# Designing a nanobody against a response regulator domain: a candidate-by-candidate review

The surface covered by the binder combines a helical stretch, neighboring strands and the loops between them. The strands offer oily side chains, while the helix and loops add acidic and polar ones, so a binder here needs both greasy and polar contacts. The target is a response regulatory domain-containing protein from Arcobacteraceae, and the sequence shown may be one domain of it. Such domains typically relay signals in bacterial two-component systems.

The binder is a nanobody, which makes contact mainly through its loops CDR1, CDR2 and CDR3. Structures and binding effects alike come from computer prediction, not laboratory measurement, and whether any design really binds is unknown.

Target sequence: MLDKIKSELKKLDILIVEDGKDIINIMDRTFKMVVNNIALANDGVEALEHYKNKKPDLILTDLRMPHMDGVEFVKKLREEDLNTPIIVITAYEEDLEEEDRKLVNAIFSKPINFIALINKIDELI

Starting binder, the first parent sequence: DVQLVESGGGLVQPGGSLRLSCAASGDISSFNAMGWYRQAPGKQRELVATIYRLGLTYYADSVKGRFTISRDNAKNTVYLQMNSLRPEDTAVYYCNARKTDWGGPLTDYWGQGTLVTVSS

Numbering runs sequentially along each chain. In the starting model, the binder's Trp102 (CDR3) lies against target residues Asp13, Ile14, Asn37, Ile38, Ala39, Lys54 and Pro56. Beside it, Gly103 forms backbone hydrogen bonds to Asn37 and Ile38. Arg98 forms salt bridges with Asp43 and Glu46, and Asp108 forms one with Lys21. From CDR2, Tyr52 reaches Asp43, Val45, Glu46 and His67, while Leu54 meets Glu49 and Leu56 meets Val45.

## 1. p.Tyr58Asn/p.Leu106Trp

With p.Tyr58Asn/p.Leu106Trp, the binder may well bind the target much less avidly, according to the prediction. In the parent sequence, Tyr58 (CDR2) rests on the target's His67, and Leu106 (CDR3) on Leu40 and Asn42. Neither replacement is placed reliably. Asparagine lacks tyrosine's aromatic ring, which may matter at His67, but the pair cannot show which substitution does the harm. The parent sequence stays.

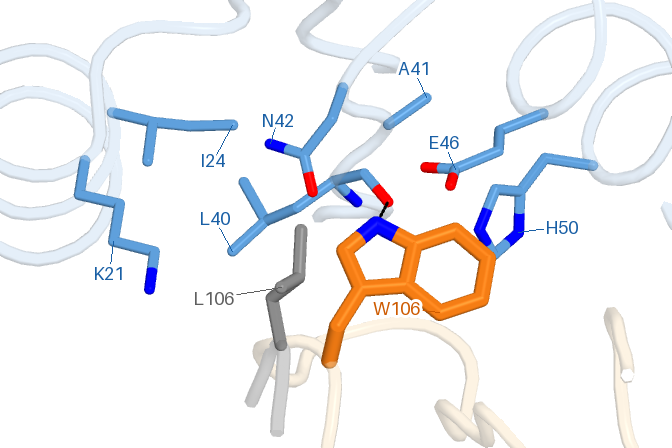
p.Leu106Trp near target residues Leu40, Asn42 and Glu46, with the old side chain gray, the new one orange and the target blue. Only one of the repeated predictions is pictured each time, with dashes for its possible hydrogen bonds; a bond that most other predictions lack is treated as absent in the text.

## 2. p.Asn32Ser/p.Thr100Asp

It is the p.Asn32Ser/p.Thr100Asp variant whose binding is assessed here, and that binding is predicted to be far weaker than that of the parent sequence. Asn32 (CDR1) only grazes the target's Glu46, Glu49 and His50. The side chain of Thr100 (CDR3) hydrogen-bonds to the backbone of Leu40 and also touches His50. The new contacts are uncertain. Aspartate may be repelled by the nearby glutamates, though the two substitutions are not separated. The parent sequence is unchanged.

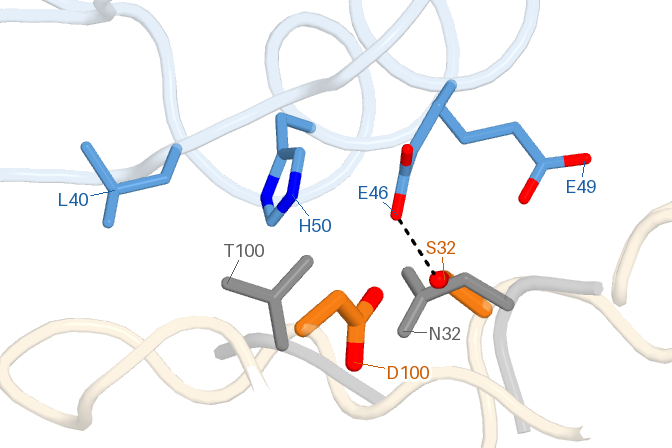
p.Thr100Asp and p.Asn32Ser beside target residues Leu40, Glu46, Glu49 and His50.

## 3. p.Gly103Val

Assuming the binder acquires p.Gly103Val, the complex with the target is predicted to be far less stable. Gly103 (CDR3) has no side chain, and its backbone hydrogen-bonds to the target's Asn37 and Ile38. The prediction does not settle on a position for Val103. The likely problem is added bulk where the two chains run close together. This candidate is not carried forward.

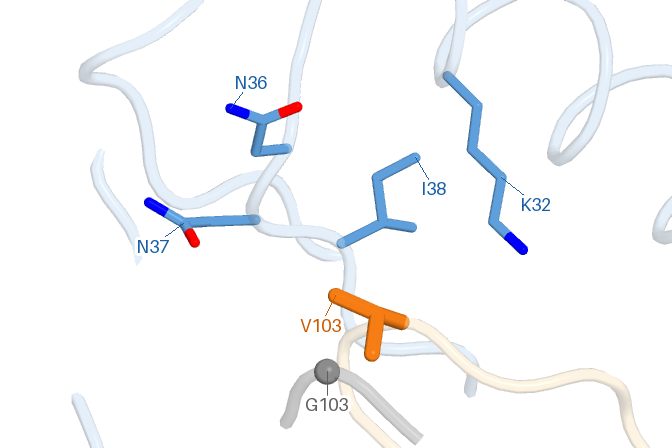
p.Gly103Val near target residues Asn36, Asn37 and Ile38.

## 4. p.Thr100Asn

p.Thr100Asn likely leaves complex formation unaffected, as far as the prediction can tell. The side chain of Asn100 keeps the hydrogen bond to the backbone of the target's Leu40 and adds one to Glu46, while its own backbone bonds to His50. Asparagine is polar like threonine, which probably explains why it is tolerated, yet the extra bonds bring no predicted gain. The parent sequence remains the reference.

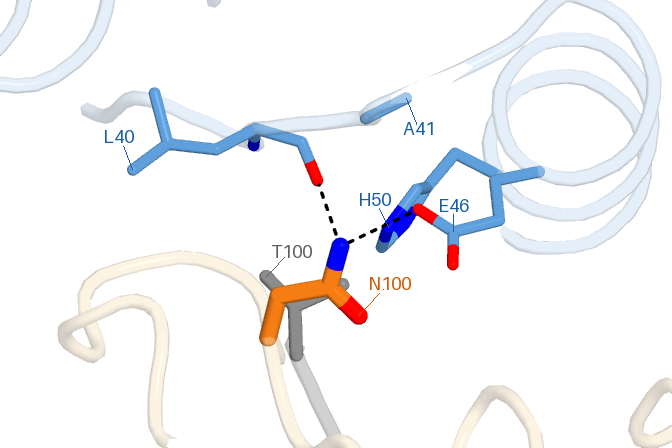
p.Thr100Asn beside target residues Leu40, Glu46 and His50.

## 5. p.Leu106Trp

The binder is changed by p.Leu106Trp alone. What follows for predicted binding is severe impairment. Leucine's contacts with the target's Leu40 and Asn42 give way to a tryptophan without a dependable position. Its broad, rigid ring system may simply fit poorly here. The result also shows that this substitution is enough by itself to undermine the first candidate, although the part played by p.Tyr58Asn stays open. The parent sequence holds.

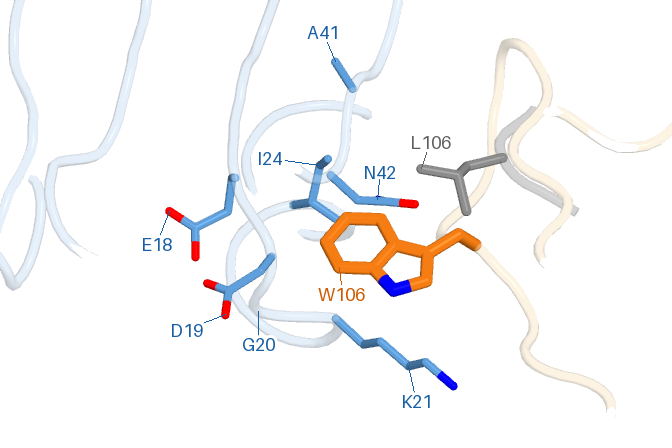
p.Leu106Trp with target residues Lys21, Ile24, Ala41 and Asn42 drawn.

## 6. p.Tyr52Ile

The p.Tyr52Ile substitution is predicted to reduce affinity for the target sharply. Tyr52 (CDR2) hydrogen-bonds to the target's Asp43 and His67 and lies against both, as well as against Val45 and Glu46. Isoleucine is oily but cannot form side-chain hydrogen bonds, a probable reason for the loss. Its own contacts cannot be read with confidence. The parent sequence is retained.

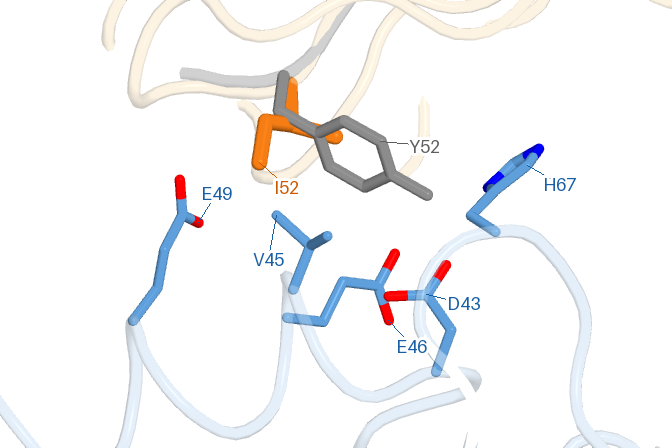
p.Tyr52Ile, laid onto the earlier design's pose, near target residues Asp43, Val45, Glu46 and His67.

## 7. p.Thr100Asn/p.Asp108Glu

With p.Thr100Asn/p.Asp108Glu, the binder may well bind the target just as before, by prediction. Asn100 touches Leu40 and hydrogen-bonds to Glu46. Glu108 (CDR3) keeps the salt bridge that Asp108 forms with the target's Lys21, as expected when the negative charge is preserved. Elsewhere, the binder's Thr50 gains a hydrogen bond to His67. None of this adds up to a predicted advantage, so the parent sequence stays.

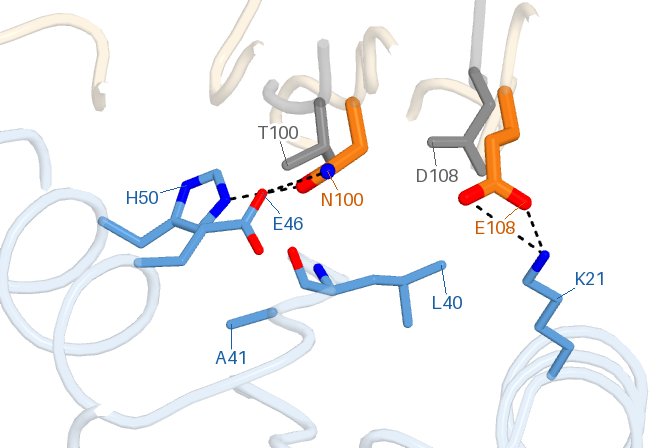
p.Thr100Asn and p.Asp108Glu near target residues Lys21, Leu40, Glu46 and His50.

## 8. p.Arg53Ile

It is the p.Arg53Ile variant whose binding is assessed here, and that binding is predicted to be weaker than that of the parent sequence, though not drastically so. Arg53 (CDR2) makes only slight contact with the target's Glu49, and Ile53 has no clear placement. Losing a positive charge near an acidic residue is a plausible cause. The substitution is dropped.

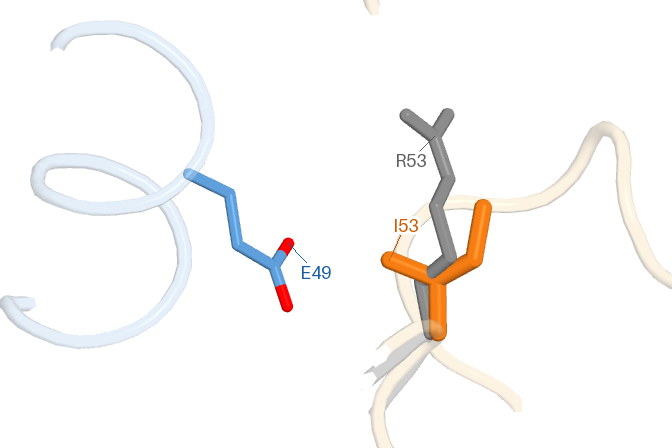
p.Arg53Ile beside the target's Glu49.

## 9. p.Trp102Phe

Assuming the binder acquires p.Trp102Phe, the complex is predicted to be far less stable. Trp102 (CDR3) spans a wide patch of the target, from Asp13 and Ile14 across Asn37, Ile38 and Ala39 to Lys54 and Pro56. Phenylalanine is also aromatic but smaller, and it probably fills this patch less well. Its predicted position is not trustworthy. The parent sequence continues.

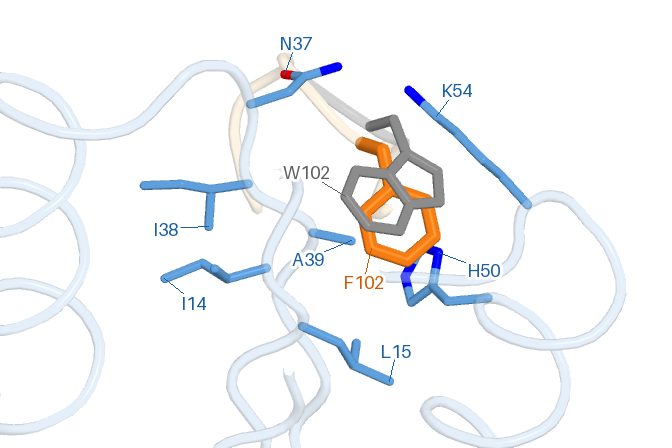
p.Trp102Phe, laid onto the earlier design's pose, near target residues Ile14, Asn37, Ile38, Ala39 and Lys54.

## 10. p.Arg53Lys/p.Gly103Leu

p.Arg53Lys/p.Gly103Leu likely disfavors complex formation, with a plain predicted loss. Lysine preserves the positive charge near the target's Glu49, whereas leucine puts a bulky side chain where Gly103 bonds through its backbone to Asn37 and Ile38. That bulk is the likelier culprit, but the pair does not prove it, and neither new residue is positioned with certainty. The parent sequence is still the starting design.

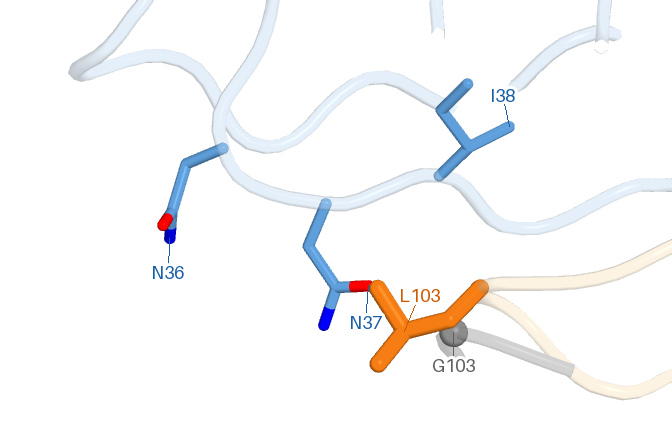
p.Gly103Leu, laid onto the earlier design's pose, near target residues Asn36, Asn37 and Ile38.

## 11. p.Arg53Lys/p.Thr100Ser

The binder is changed by p.Arg53Lys/p.Thr100Ser. What follows for predicted binding is enhancement. The backbone of Lys53 now hydrogen-bonds to the target's Glu49. Ser100 keeps its side-chain bond to the backbone of Leu40, and its own backbone bonds to His50. Asn32 also settles against Glu46, and Leu106 against Ala41. Both substitutions preserve the character of the original residue, charge at 53 and a small polar group at 100, but their shares of the gain are unknown. This candidate becomes the new parent sequence.

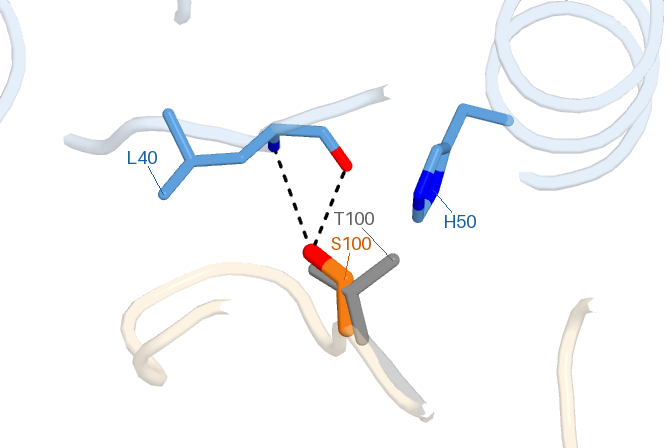
p.Thr100Ser beside target residues Leu40 and His50.

## 12. p.Gly103Leu

The p.Gly103Leu substitution, now on the parent sequence carrying Lys53 and Ser100, is predicted to reduce affinity for the target severely. Glycine's backbone bonds to the target's Asn37 and Ile38 are again at stake, and Leu103 has no reliable pose. As this substitution fails alone, side-chain bulk looks like a sufficient explanation. The parent sequence is kept.

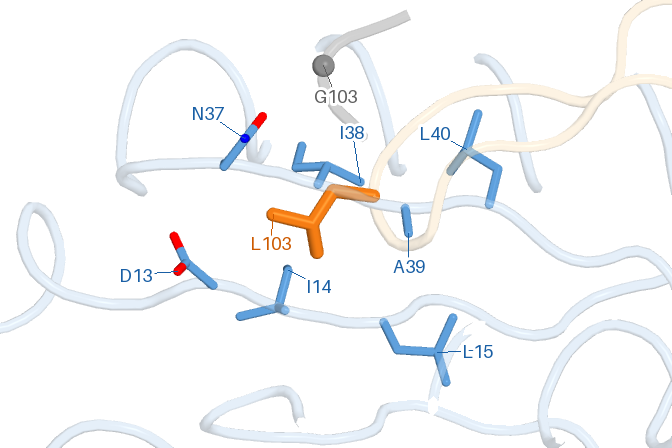
p.Gly103Leu, laid onto the earlier design's pose, near target residues Asn37, Ile38 and Ala39.

## 13. p.Gly103Val

With p.Gly103Val, the binder may well bind the target far less avidly, the prediction suggests. The same substitution has been seen on the starting design, and the newer background does not rescue it. The contacts of Val103 with the target remain unresolved, and crowding beside Asn37 and Ile38 is still the simplest inference. The parent sequence does not change.

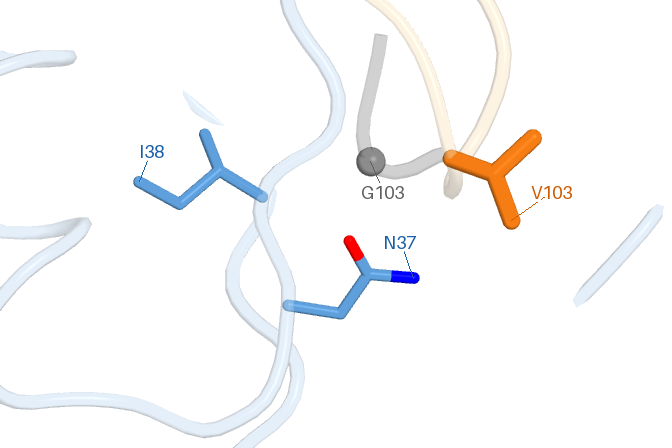
p.Gly103Val beside target residues Asn37 and Ile38 in the newer background.

## 14. p.Ser100Phe/p.Gly104Pro

It is the p.Ser100Phe/p.Gly104Pro variant whose binding is assessed here, and that binding is predicted to be much weaker than that of the parent sequence. Ser100 hydrogen-bonds to the target's Leu40 and His50, while Gly104 (CDR3) has only a marginal contact with Leu40. Phenylalanine's side chain cannot replace serine's hydrogen bond, but proline may also contribute, and neither is confidently placed. The candidate is set aside.

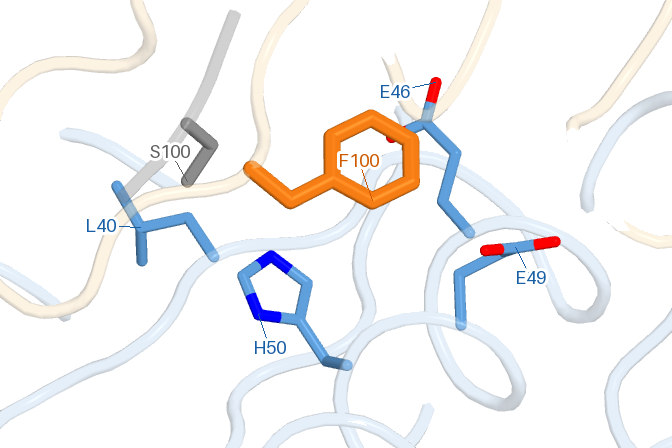
p.Ser100Phe near target residues Leu40, Glu46, Glu49 and His50.

## 15. p.Arg98Gly/p.Leu106Lys

Assuming the binder acquires p.Arg98Gly/p.Leu106Lys, the complex is predicted to be less stable. Gly98 (CDR3) gives up arginine's salt bridges with the target's Asp43 and Glu46 and makes no lasting contact. Lys106 gains a salt bridge with Glu46 and a hydrogen bond to Asn42, while Lys53 loses its backbone bond to Glu49. The new charge apparently does not make up for the lost one, although the two effects are not isolated. The parent sequence stands.

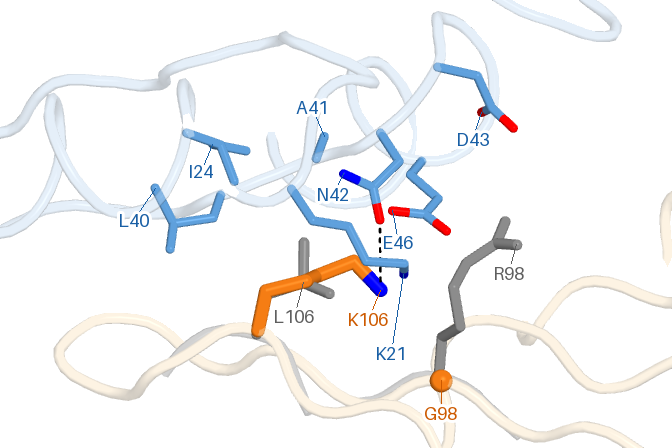
p.Leu106Lys and p.Arg98Gly near target residues Leu40, Asn42, Asp43 and Glu46.

## 16. p.Thr50Ile/p.Gly104Ile

p.Thr50Ile/p.Gly104Ile likely favors complex formation, by prediction. Ile50 (CDR2) still rests on the target's His67, as Thr50 does, and Ile104 has no steady contact. Elsewhere, Asn32 gains a hydrogen bond to Glu49, and Asp101 (CDR3) gains one to Asn53. The contacts at the altered positions do not explain the improvement, and credit cannot be divided between them. This candidate becomes the parent sequence.

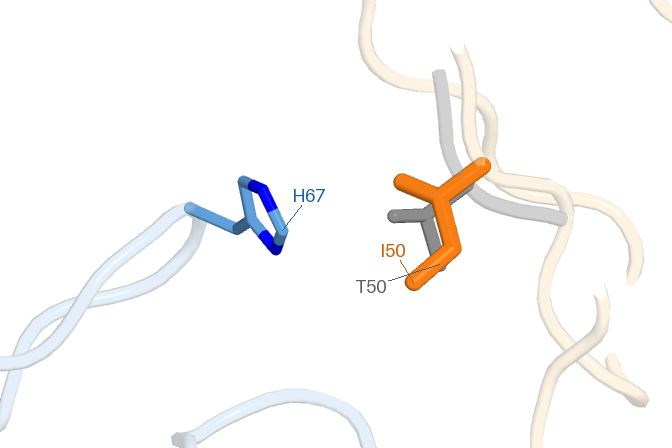
p.Thr50Ile beside the target's His67.

## 17. p.Leu106Arg

The binder is changed by p.Leu106Arg. What follows for predicted binding is enhancement. Leu106 packs against the target's Leu40 and Asn42, whereas Arg106 hydrogen-bonds to Asn42, a polar match that may suit this edge better. Trp102 also reaches Leu15 and the backbone of His50. Ser100 trades its bond to the backbone of Leu40 for one to His50, and Tyr52 loses its contact with Glu46. This candidate replaces the parent sequence.

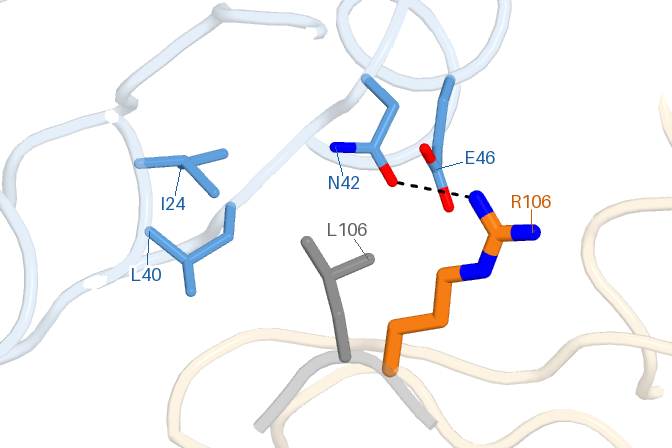
p.Leu106Arg near target residues Leu40, Asn42 and Glu46.

## The best design overall

The last candidate is the best overall, and its predicted binding is far stronger than that of the starting design. It carries p.Thr50Ile, p.Arg53Lys, p.Thr100Ser, p.Gly104Ile and p.Leu106Arg.

Best binder sequence: DVQLVESGGGLVQPGGSLRLSCAASGDISSFNAMGWYRQAPGKQRELVAIIYKLGLTYYADSVKGRFTISRDNAKNTVYLQMNSLRPEDTAVYYCNARKSDWGIPRTDYWGQGTLVTVSS

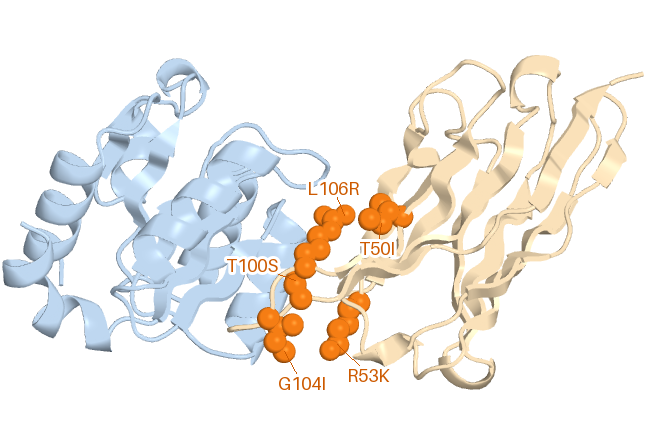
The whole complex, with the target pale blue, the binder pale orange and the side chains that differ from the start shown as orange spheres.

## What this target wants from a binder

The predictions favor a CDR3 anchored by Trp102 on the strand residues and Lys54 and Pro56. Even phenylalanine is a poor substitute. Next to it, position 103 should stay glycine, since valine and leucine each fail alone. In CDR2, Tyr52 deserves protection because it combines ring contacts with hydrogen bonds to Asp43 and His67, which isoleucine cannot reproduce.

Position 100 favors a small polar side chain. Threonine and asparagine perform alike, and serine appears in an improved pair, while aspartate and phenylalanine appear only in failing pairs. Position 53, facing Glu49, favors a positive charge over isoleucine. At position 106, arginine is favored and tryptophan should be avoided. Lysine remains unresolved because it was tried only with the loss of Arg98, whose salt bridges make it prudent to keep.

Isoleucine at 50 and 104 is favored as a pair, without proof that both are needed. Proline at 104 and changes at Asn32 or Tyr58 appear only in failing combinations, so they call for caution rather than a firm rule. At 108, an acidic side chain facing Lys21 is a sensible default.